# Answering an Arginine-Rich Helix: An Antibody Fv Against the Toxin RelE2

A glutamate stands among arginines on the surface this antibody addresses. Around it lie two prolines, a few small polar residues and a greasy patch that includes a phenylalanine, a methionine and a tryptophan. A binder here has to answer charge and bury hydrophobic surface at the same time.

The target is the toxin RelE2 from Alphaproteobacteria, and the binder is an antibody Fv. Every structure and every effect on binding described here is computed, a presumably reasonable guess and not a measurement.

Target sequence: MITWSEAARDSFNGHLEYIVPRSPTGARKIVEAIMEAVDSLEETPFIGRPGRWVDTRELVVAKYPYIVAYRIAKNVVEILYVHHTRQQWPDAGDQLR

Starting heavy and light chains: VH: EVQLQQSGPELVKPGASVKMSCKASGYTSKYYIMNWVKQSHGKSLEWIGRIIPRRGDTFYNQKFKGKATLTVDKSSRTAHMELRSLTSADSALYFCVRLEVYLYTLFEYWGQGTTVTVSS VL: DILLTQSPAILSVSPGERVSFSCRASQSVDSILHWYQQRTNGSPRLVIKYESKRASGIPSRFSGSGSGTDFTLSINSVESEDIADYYCQQSEDETPTFGGGTKLEIK

Predicted starting complex, target first:
Amino acid sequence: MITWSEAARDSFNGHLEYIVPRSPTGARKIVEAIMEAVDSLEETPFIGRPGRWVDTRELVVAKYPYIVAYRIAKNVVEILYVHHTRQQWPDAGDQLR
Amino acid sequence: EVQLQQSGPELVKPGASVKMSCKASGYTSKYYIMNWVKQSHGKSLEWIGRIIPRRGDTFYNQKFKGKATLTVDKSSRTAHMELRSLTSADSALYFCVRLEVYLYTLFEYWGQGTTVTVSS
Amino acid sequence: DILLTQSPAILSVSPGERVSFSCRASQSVDSILHWYQQRTNGSPRLVIKYESKRASGIPSRFSGSGSGTDFTLSINSVESEDIADYYCQQSEDETPTFGGGTKLEIK
């Protein structure tokens, strides 16, 4: 089961809000790539590398400069943040609540 | 569901300005893009521009630069478009079109339109 | 800007007939071409998104196809409620454009 934290929703929506008016085609492709990566975590939750935040993992999105930060607890994959690789990571306290 | 209510018809003189509004009701996301579309003579559709309220970014069709100004009052969830230096060519039906960003999905909502009539 | 040319300007058909609307782009549209229906005194309503996907609440008699520069909206069996103007719209680049529209009439 995959769930999305508030920070994950906010980061993803923020990326889309920026991209859509500048490149609607790019936005469609990036959404597809991110969702494909997130969906793969249901069957293979440990495919991501150990994350920079304690007890988290990171999945690099193929072909695009995005990383999905997530954690695994009690058979639930929780998406914690959608990171653009050219941006600074937020502090762990805000994301791990 | 989001519903968009636009301000009523405007009858104006050449050279004047008009400012119309578009207010959202119902559940909405703070992540949205407001677009405006002109429909001339009931057929031709032209994109005027868009505004991203959270960022303050505006984007205009080159045809409408200097003609249209887009603003948003986030506290009242009301978007505005001002048209200046009106001529008979500006007589048209004007729609607001709200694109809501929710998670990874986009939802499109159209207002009912505001008729602007420019008469001498 | 990408010019969208819709043809014909008017389609007159009998109830139950299949009808097809044509939209041709002046250059390739890769990902984002939509179709709208506008009834008299109404707002445009999305019927087909992303070339071929029906929008929520749109009857199965509506379908879309095409790629590149040539796109088609089809209604398999026209009903009287389908009387409207139909527009294609692209968002391939940052300036969306609309076709000139095709009016559907029932004989």

Numbering runs sequentially along each chain and follows no antibody scheme. The glutamate is target E17. Most of the site is helical, from R9 to M35, with W4 on a strand. In the starting model, the heavy chain covers the stretch from R9 to R22, and the light chain sits over P24, T25 and R28. Each variant below is compared with the running best at that point.

## Heavy-chain V101F with Y104L

Both residues are in CDR-H3. V101 rests against target N13 and L16, while Y104 covers F12 and M35. The variant enlarges the first side chain and removes the aromatic ring from the second.

The calculation strongly disfavors the pair, and the running best is unchanged. The modelled pose is too uncertain to show new contacts, so the contacts cannot say which swap does the harm.

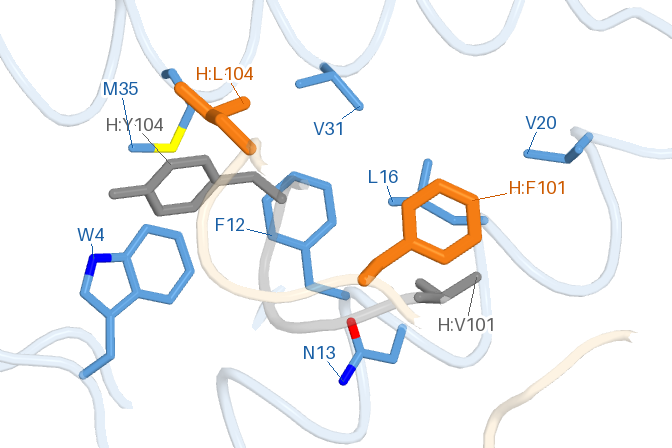
Heavy-chain V101F and Y104L near target F12, N13, L16 and M35, with old side chains gray, new ones orange and target residues blue. Only one of the repeated predictions is pictured each time, with dashes for its possible hydrogen bonds; the description keeps to bonds found in a majority of the models.

## Heavy-chain Y104F

This swap keeps the ring of Y104, which touches target F12 and M35, but drops its hydroxyl.

The variant ranks lower, and Y104 stays. F104 still meets M35 but no longer F12. That lost hydrophobic contact may explain the result, though light-chain K53 also moves away from R28, which should ease a repulsion.

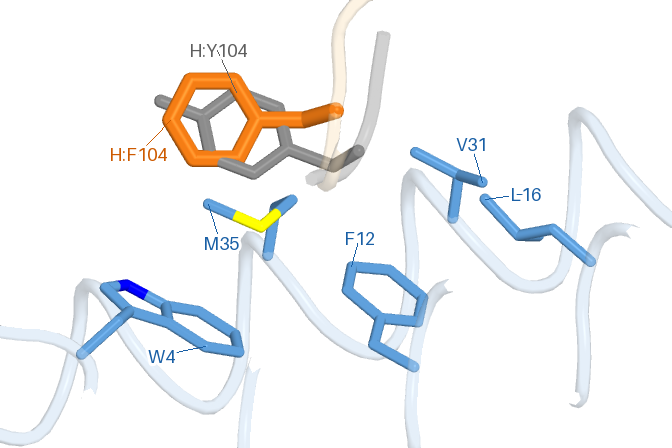
Heavy-chain Y104F near target F12 and M35.

## Heavy-chain F59V with light-chain Y50W

In CDR-H2, F59 lies against target P21 and R22. In CDR-L2, Y50 lies against R28. One swap trims an aromatic residue; the other installs a larger one.

By the model, this variant is more likely to bind, and both swaps carry forward. V59 has no lasting contact with the target, while W50 reaches P24 as well as R28. Elsewhere, heavy-chain R55 gains a hydrogen bond to the backbone of G14 and L106 meets V20, but light-chain E51 loses its salt bridge with R28. The broader tryptophan surface may help, but the swaps came together and neither earns the credit alone.

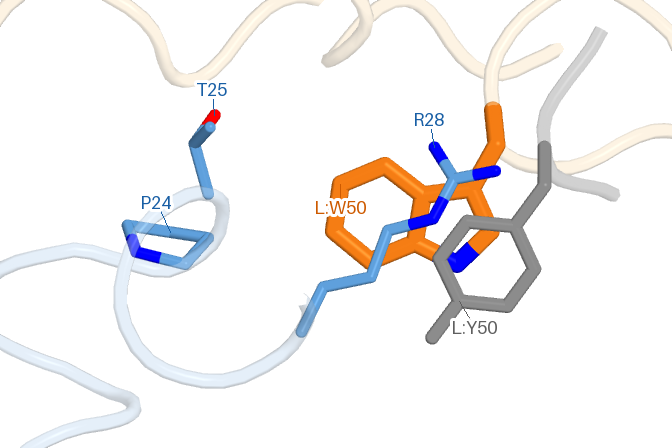
Light-chain Y50W near target P24 and R28.

## Heavy-chain R50W with D57Y

Both positions are in CDR-H2. R50 touches target P21 and sits near R22, a pairing of like charges. D57 forms a salt bridge with that same R22. The variant replaces both charged residues with aromatic ones.

It ranks far lower, so R50 and D57 remain. No trustworthy pose emerges. Losing the negative charge that answers R22 is a plausible cause, but the contribution of R50W cannot be separated.

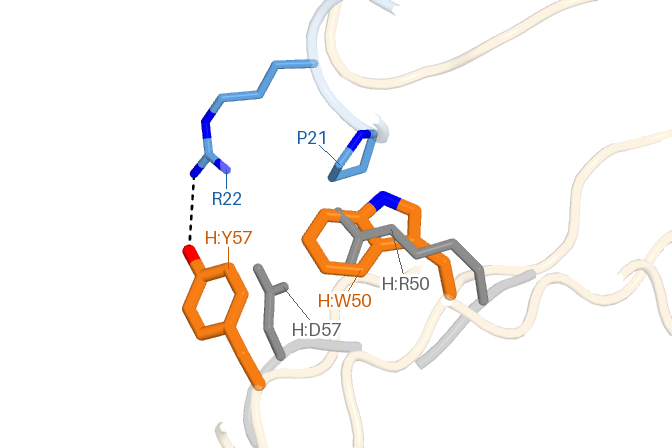
Heavy-chain R50W and D57Y near target P21 and R22.

## Heavy-chain Y104F beside V59 and light-chain W50

The same tyrosine-to-phenylalanine swap is now made in the newer running best, where Y104 again touches target F12 and M35.

The calculation sees little difference either way, and Y104 is kept. F104 holds both contacts and adds W4. The extra hydrophobic contact may offset the lost hydroxyl, which suggests that the effect of this swap depends on its surroundings.

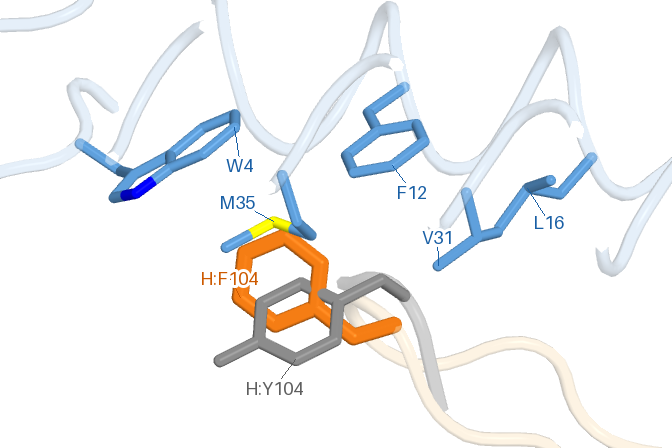
Heavy-chain Y104F near target W4, F12 and M35.

## Heavy-chain V101I

V101, in CDR-H3, touches target N13 and L16. Isoleucine keeps the branched, greasy character and adds one carbon.

This variant is favored by the calculation, and I101 joins the running best. It keeps both contacts and extends to E17. The likely gain is a little more buried hydrocarbon surface, including contact with the carbon part of the glutamate side chain.

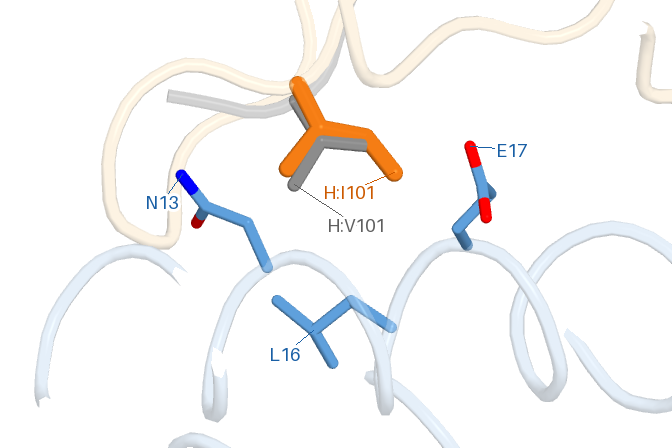
Heavy-chain V101I near target N13, L16 and E17.

## Heavy-chain D57G with light-chain I32Q

D57 holds its salt bridge with target R22. Across the interface in CDR-L1, I32 touches P24 and T25. The variant removes one side chain and makes the other polar.

By the model, it is much less likely to bind, and neither swap is kept. G57 makes no lasting contact. Q32 retains both neighbors and gains a hydrogen bond to T25, while light-chain S31 gains one to R28. Since the light chain keeps or gains most of its contacts, the unanswered charge on R22 is the likelier problem, though the pairing leaves doubt.

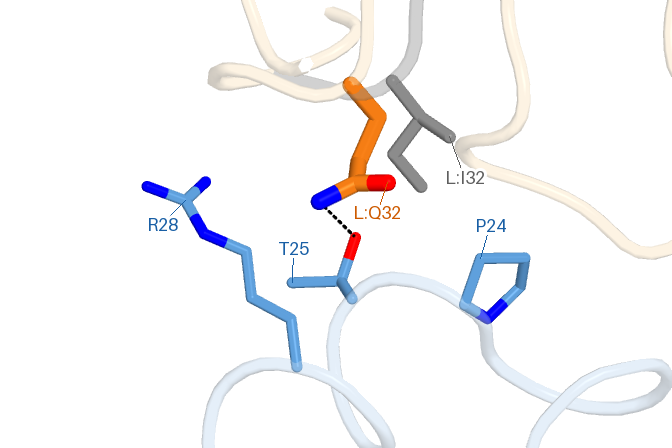
Light-chain I32Q near target P24 and T25.

## Heavy-chain Y31S with I33L

These are CDR-H1 residues. Y31 hydrogen-bonds to target D10 and lies against D10, N13, G14 and E17; I33 covers V20 and P21. Serine is much smaller than tyrosine, while leucine only rearranges the carbons of isoleucine.

The variant ranks far below the running best, which stands. Its pose is not reliable enough to read contacts. Serine's lost reach and aromatic surface may matter most, but the two swaps are not separated here.

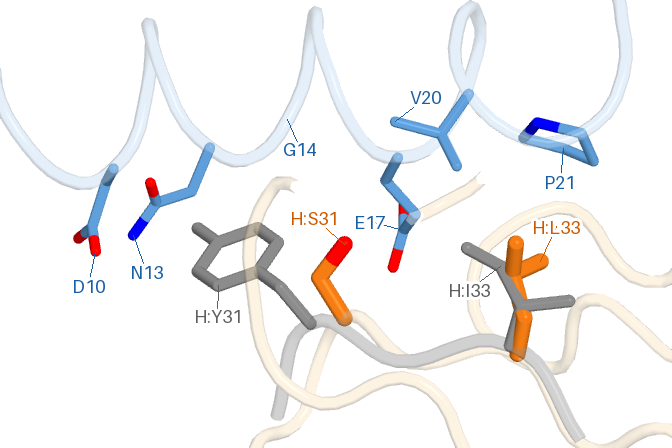
Heavy-chain Y31S and I33L laid onto the earlier pose, near target D10, N13, E17, V20 and P21.

## Heavy-chain D57W with light-chain S31L

D57 again starts with its salt bridge to target R22, and S31, in CDR-L1, only grazes R28. The variant puts large hydrophobic side chains at both places.

It is strongly disfavored by the calculation, and D57 and S31 stay. W57 lies against Y18 and R22, so contact with the arginine survives but the opposite charge does not. L31 makes slight contact with T25 instead of R28. The missing charge is a reasonable suspect, with S31L's share unknown.

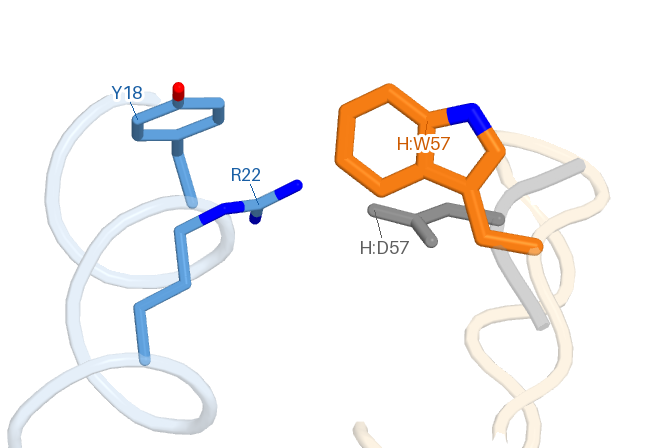
Heavy-chain D57W near target Y18 and R22.

## Heavy-chain I52V with I101M

I52, in CDR-H2, touches target E17 and P21. I101 touches N13, L16 and E17. Valine shortens the first side chain; methionine makes the second longer and more flexible.

The variant ranks far lower, and both isoleucines are retained. Yet V52 and M101 keep all the same neighbors. Heavy-chain R55 loses its hydrogen bond to the G14 backbone, but R50 gains one to the P21 backbone and light-chain E51 regains its salt bridge with R28. The contacts do not explain so large a drop.

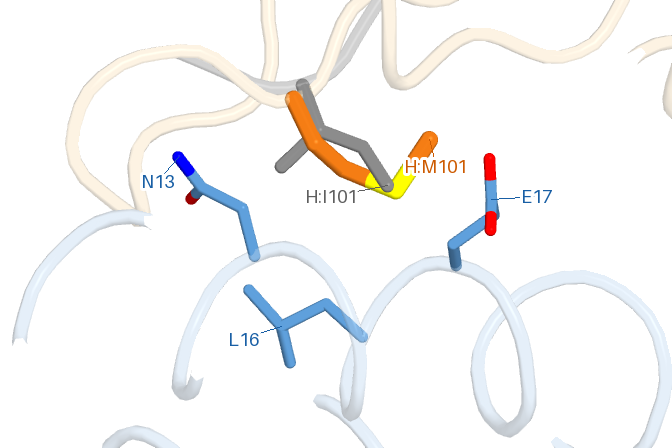
Heavy-chain I101M near target N13, L16 and E17.

## Heavy-chain R50P

R50 touches target P21 while its positive charge sits near R22. Proline removes that charge and the long side chain.

By the model, binding is less likely, so R50 remains. P50 still meets P21, and the repulsion with R22 is gone. Light-chain E51 also regains its salt bridge with R28, but heavy-chain R55 loses its hydrogen bond to the G14 backbone. That loss may contribute; the contacts at position 50 itself do not account for the result.

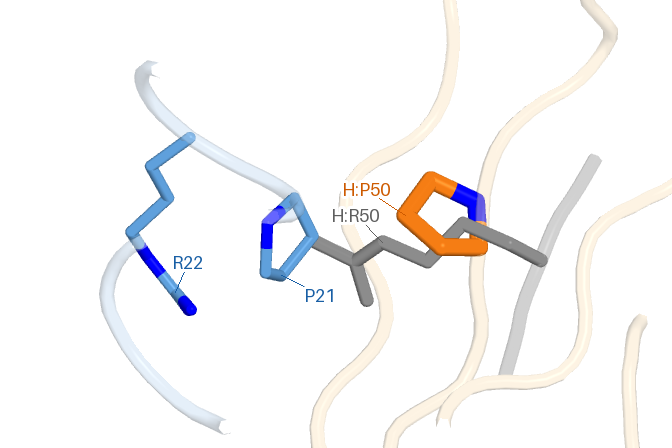
Heavy-chain R50P near target P21 and R22.

## Heavy-chain R50D with light-chain S31Y

R50 has the same contacts as before, and S31 only brushes target R28. The variant reverses the charge at one position and adds an aromatic ring at the other.

The calculation ranks it far lower, and neither swap carries forward. D50 makes only slight contact with P21, while Y31 in the light chain settles against R28. Heavy-chain R55 loses both its hydrogen bond to the G14 backbone and its salt bridge with E17. Those lost polar contacts probably outweigh the light chain's gain.

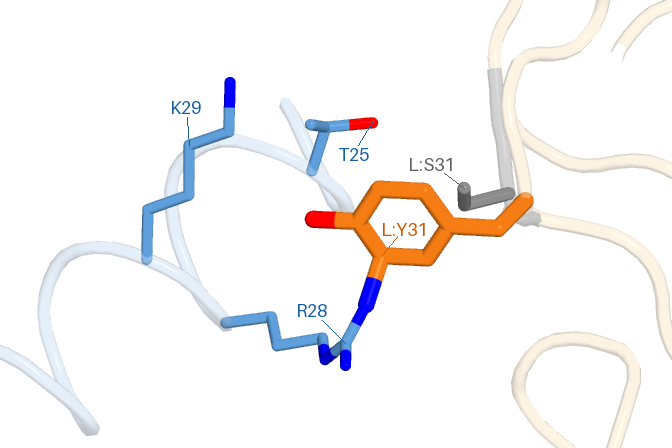
Light-chain S31Y near target T25 and R28.

## Heavy-chain R55K with light-chain E92Y

R55, in CDR-H2, hydrogen-bonds to the backbone of target G14, forms a salt bridge with E17 and touches Y18. E92, in CDR-L3, has no lasting contact. Lysine preserves the positive charge, and tyrosine replaces an acid with a ring.

The variant is disfavored, leaving R55 and E92 in place. K55 has only a faint contact with E17, and Y92 makes light contact with P24 and T25. Lysine has fewer hydrogen-bonding groups than arginine, which may be why charge alone does not suffice, although E92Y could also contribute.

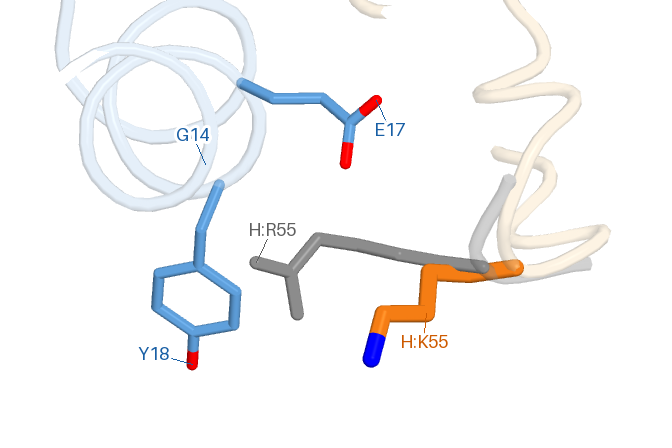
Heavy-chain R55K near target G14, E17 and Y18.

## Heavy-chain D57G with I101V

D57 pairs with target R22, and I101 touches N13, L16 and E17. The variant removes the acid and returns position 101 to its original valine.

It ranks far lower, so D57 and I101 stay. The pose is too uncertain to reveal contacts. Valine was tolerated in earlier designs that had D57, so losing the acid is probably the heavier blow, but this pair cannot prove it.

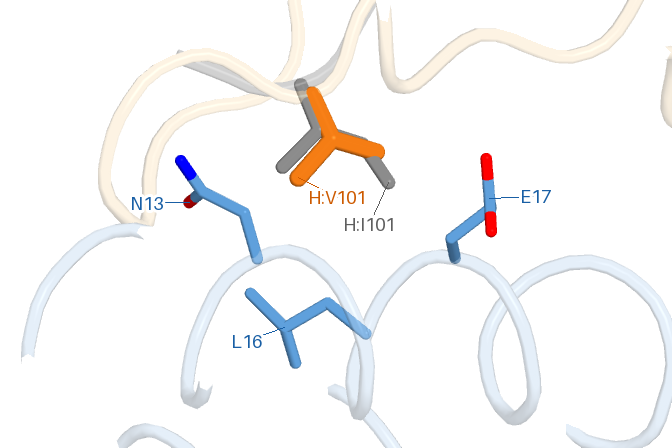
Heavy-chain I101V near target N13, L16 and E17.

## Heavy-chain L103E with Y104F

L103 and Y104 are neighbors in CDR-H3. L103 lies against target R9, and Y104 covers F12 and M35. The variant introduces an acid beside the arginine and removes the tyrosine hydroxyl.

The calculation favors this variant, and both swaps enter the running best. E103 forms a salt bridge with R9. F104 touches W4, R9, F12, N13 and M35, and its backbone hydrogen-bonds to N13. Opposite charge at R9 is a likely benefit. Y104F alone made little difference in an earlier background, which hints at a role for E103 without isolating it.

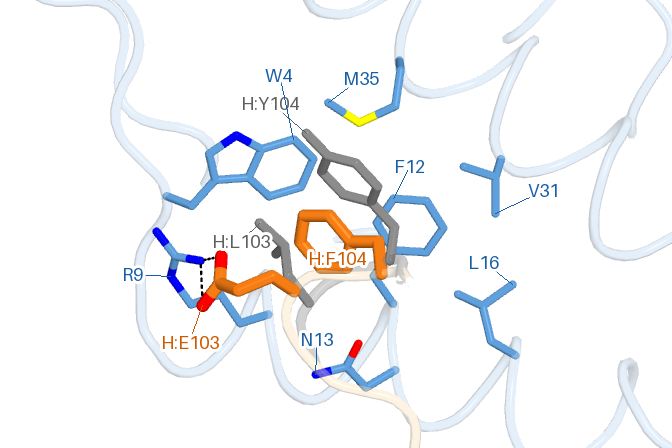
Heavy-chain L103E and Y104F near target W4, R9, F12, N13 and M35.

## Heavy-chain Y31G

Y31 hydrogen-bonds to target D10 and spreads over D10, N13, G14 and E17. Glycine leaves no side chain to do either.

The variant is far less likely to bind, by the model, and Y31 is retained. G31 has only slight contact with N13 and E17, and the whole pose shifts. Heavy-chain Y102 picks up F12, L16 and N13, but I33 loses V20, I52 loses P21 and R55 loses its salt bridge with E17. The missing tyrosine surface and hydrogen bond probably weaken this side of the interface.

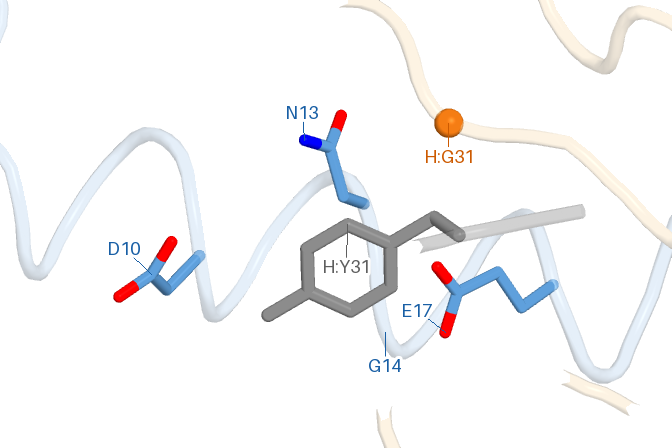
Heavy-chain Y31G near target D10, N13, G14 and E17.

## Light-chain W50S

W50 lies against target R28. Serine replaces its broad aromatic surface with a small polar group.

The two designs rank about level, and W50 is kept. S50 has no lasting contact with the target. The tryptophan's contact with R28 therefore appears to add little in this setting.

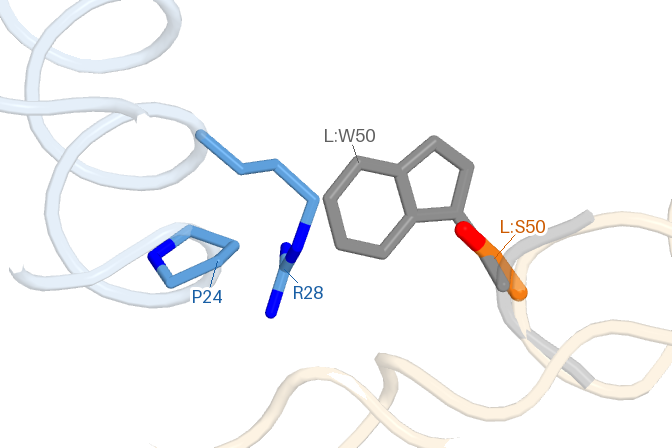
Light-chain W50S near target P24 and R28.

## Heavy-chain D57G alone

D57 still holds its salt bridge with target R22. Here glycine is the only swap.

This variant ranks lower, and D57 remains. G57 makes no lasting contact, and heavy-chain I52 also loses P21. With no second swap to confuse the picture, the result supports a useful role for the acid, most likely through its charge.

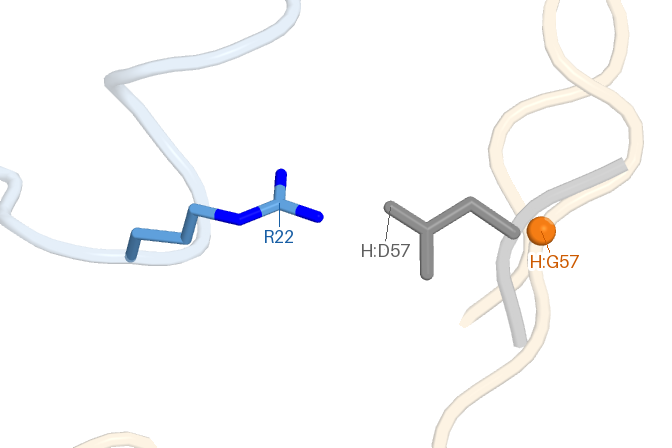
Heavy-chain D57G near target R22.

## The best design and what this target wants

The best design carries heavy-chain F59V, V101I, L103E and Y104F, with light-chain Y50W. It ranks far above the start, and its predicted interface is confident.

Final heavy and light chains: VH: EVQLQQSGPELVKPGASVKMSCKASGYTSKYYIMNWVKQSHGKSLEWIGRIIPRRGDTVYNQKFKGKATLTVDKSSRTAHMELRSLTSADSALYFCVRLEIYEFTLFEYWGQGTTVTVSS VL: DILLTQSPAILSVSPGERVSFSCRASQSVDSILHWYQQRTNGSPRLVIKWESKRASGIPSRFSGSGSGTDFTLSINSVESEDIADYYCQQSEDETPTFGGGTKLEIK

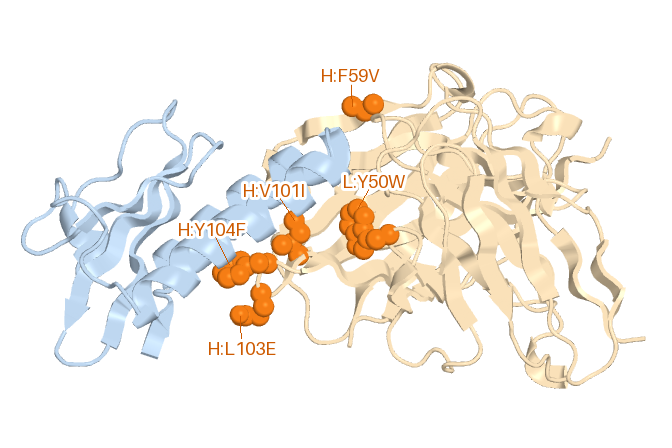
The whole final complex, with the target pale blue, the binder pale orange and the changed side chains as orange spheres.

The predictions favor answering the target's arginines with acids. Heavy-chain D57 opposite R22 has the firmest support: glycine alone is disfavored, and every paired variant that removes the acid falls far. E103 opposite R9 is promising, though it arrived with F104.

At heavy-chain position 31, the predictions favor a tyrosine that reaches D10 and covers the neighboring helix; glycine alone is strongly disfavored, and serine fails in a pair. Position 55 appears to want arginine for G14, E17 and Y18, with some doubt because lysine was tried only alongside another swap. Arginine is also preferred at position 50, although its contacts do not fully show why.

For the greasy surface, isoleucine at heavy-chain position 101 is favored over valine. Methionine and phenylalanine appear only in failed pairs, so their own effects remain unsettled. Position 104 suits an aromatic ring, but whether phenylalanine beats tyrosine depends on the surrounding design. Isoleucines at positions 33 and 52 make sensible hydrophobic contacts, yet their replacements were never isolated.

The light chain seems more forgiving at position 50, where tryptophan and serine rank alike. Above all, the predictions advise against trading the acid facing R22 for bulk, or the tyrosine over D10 for something small.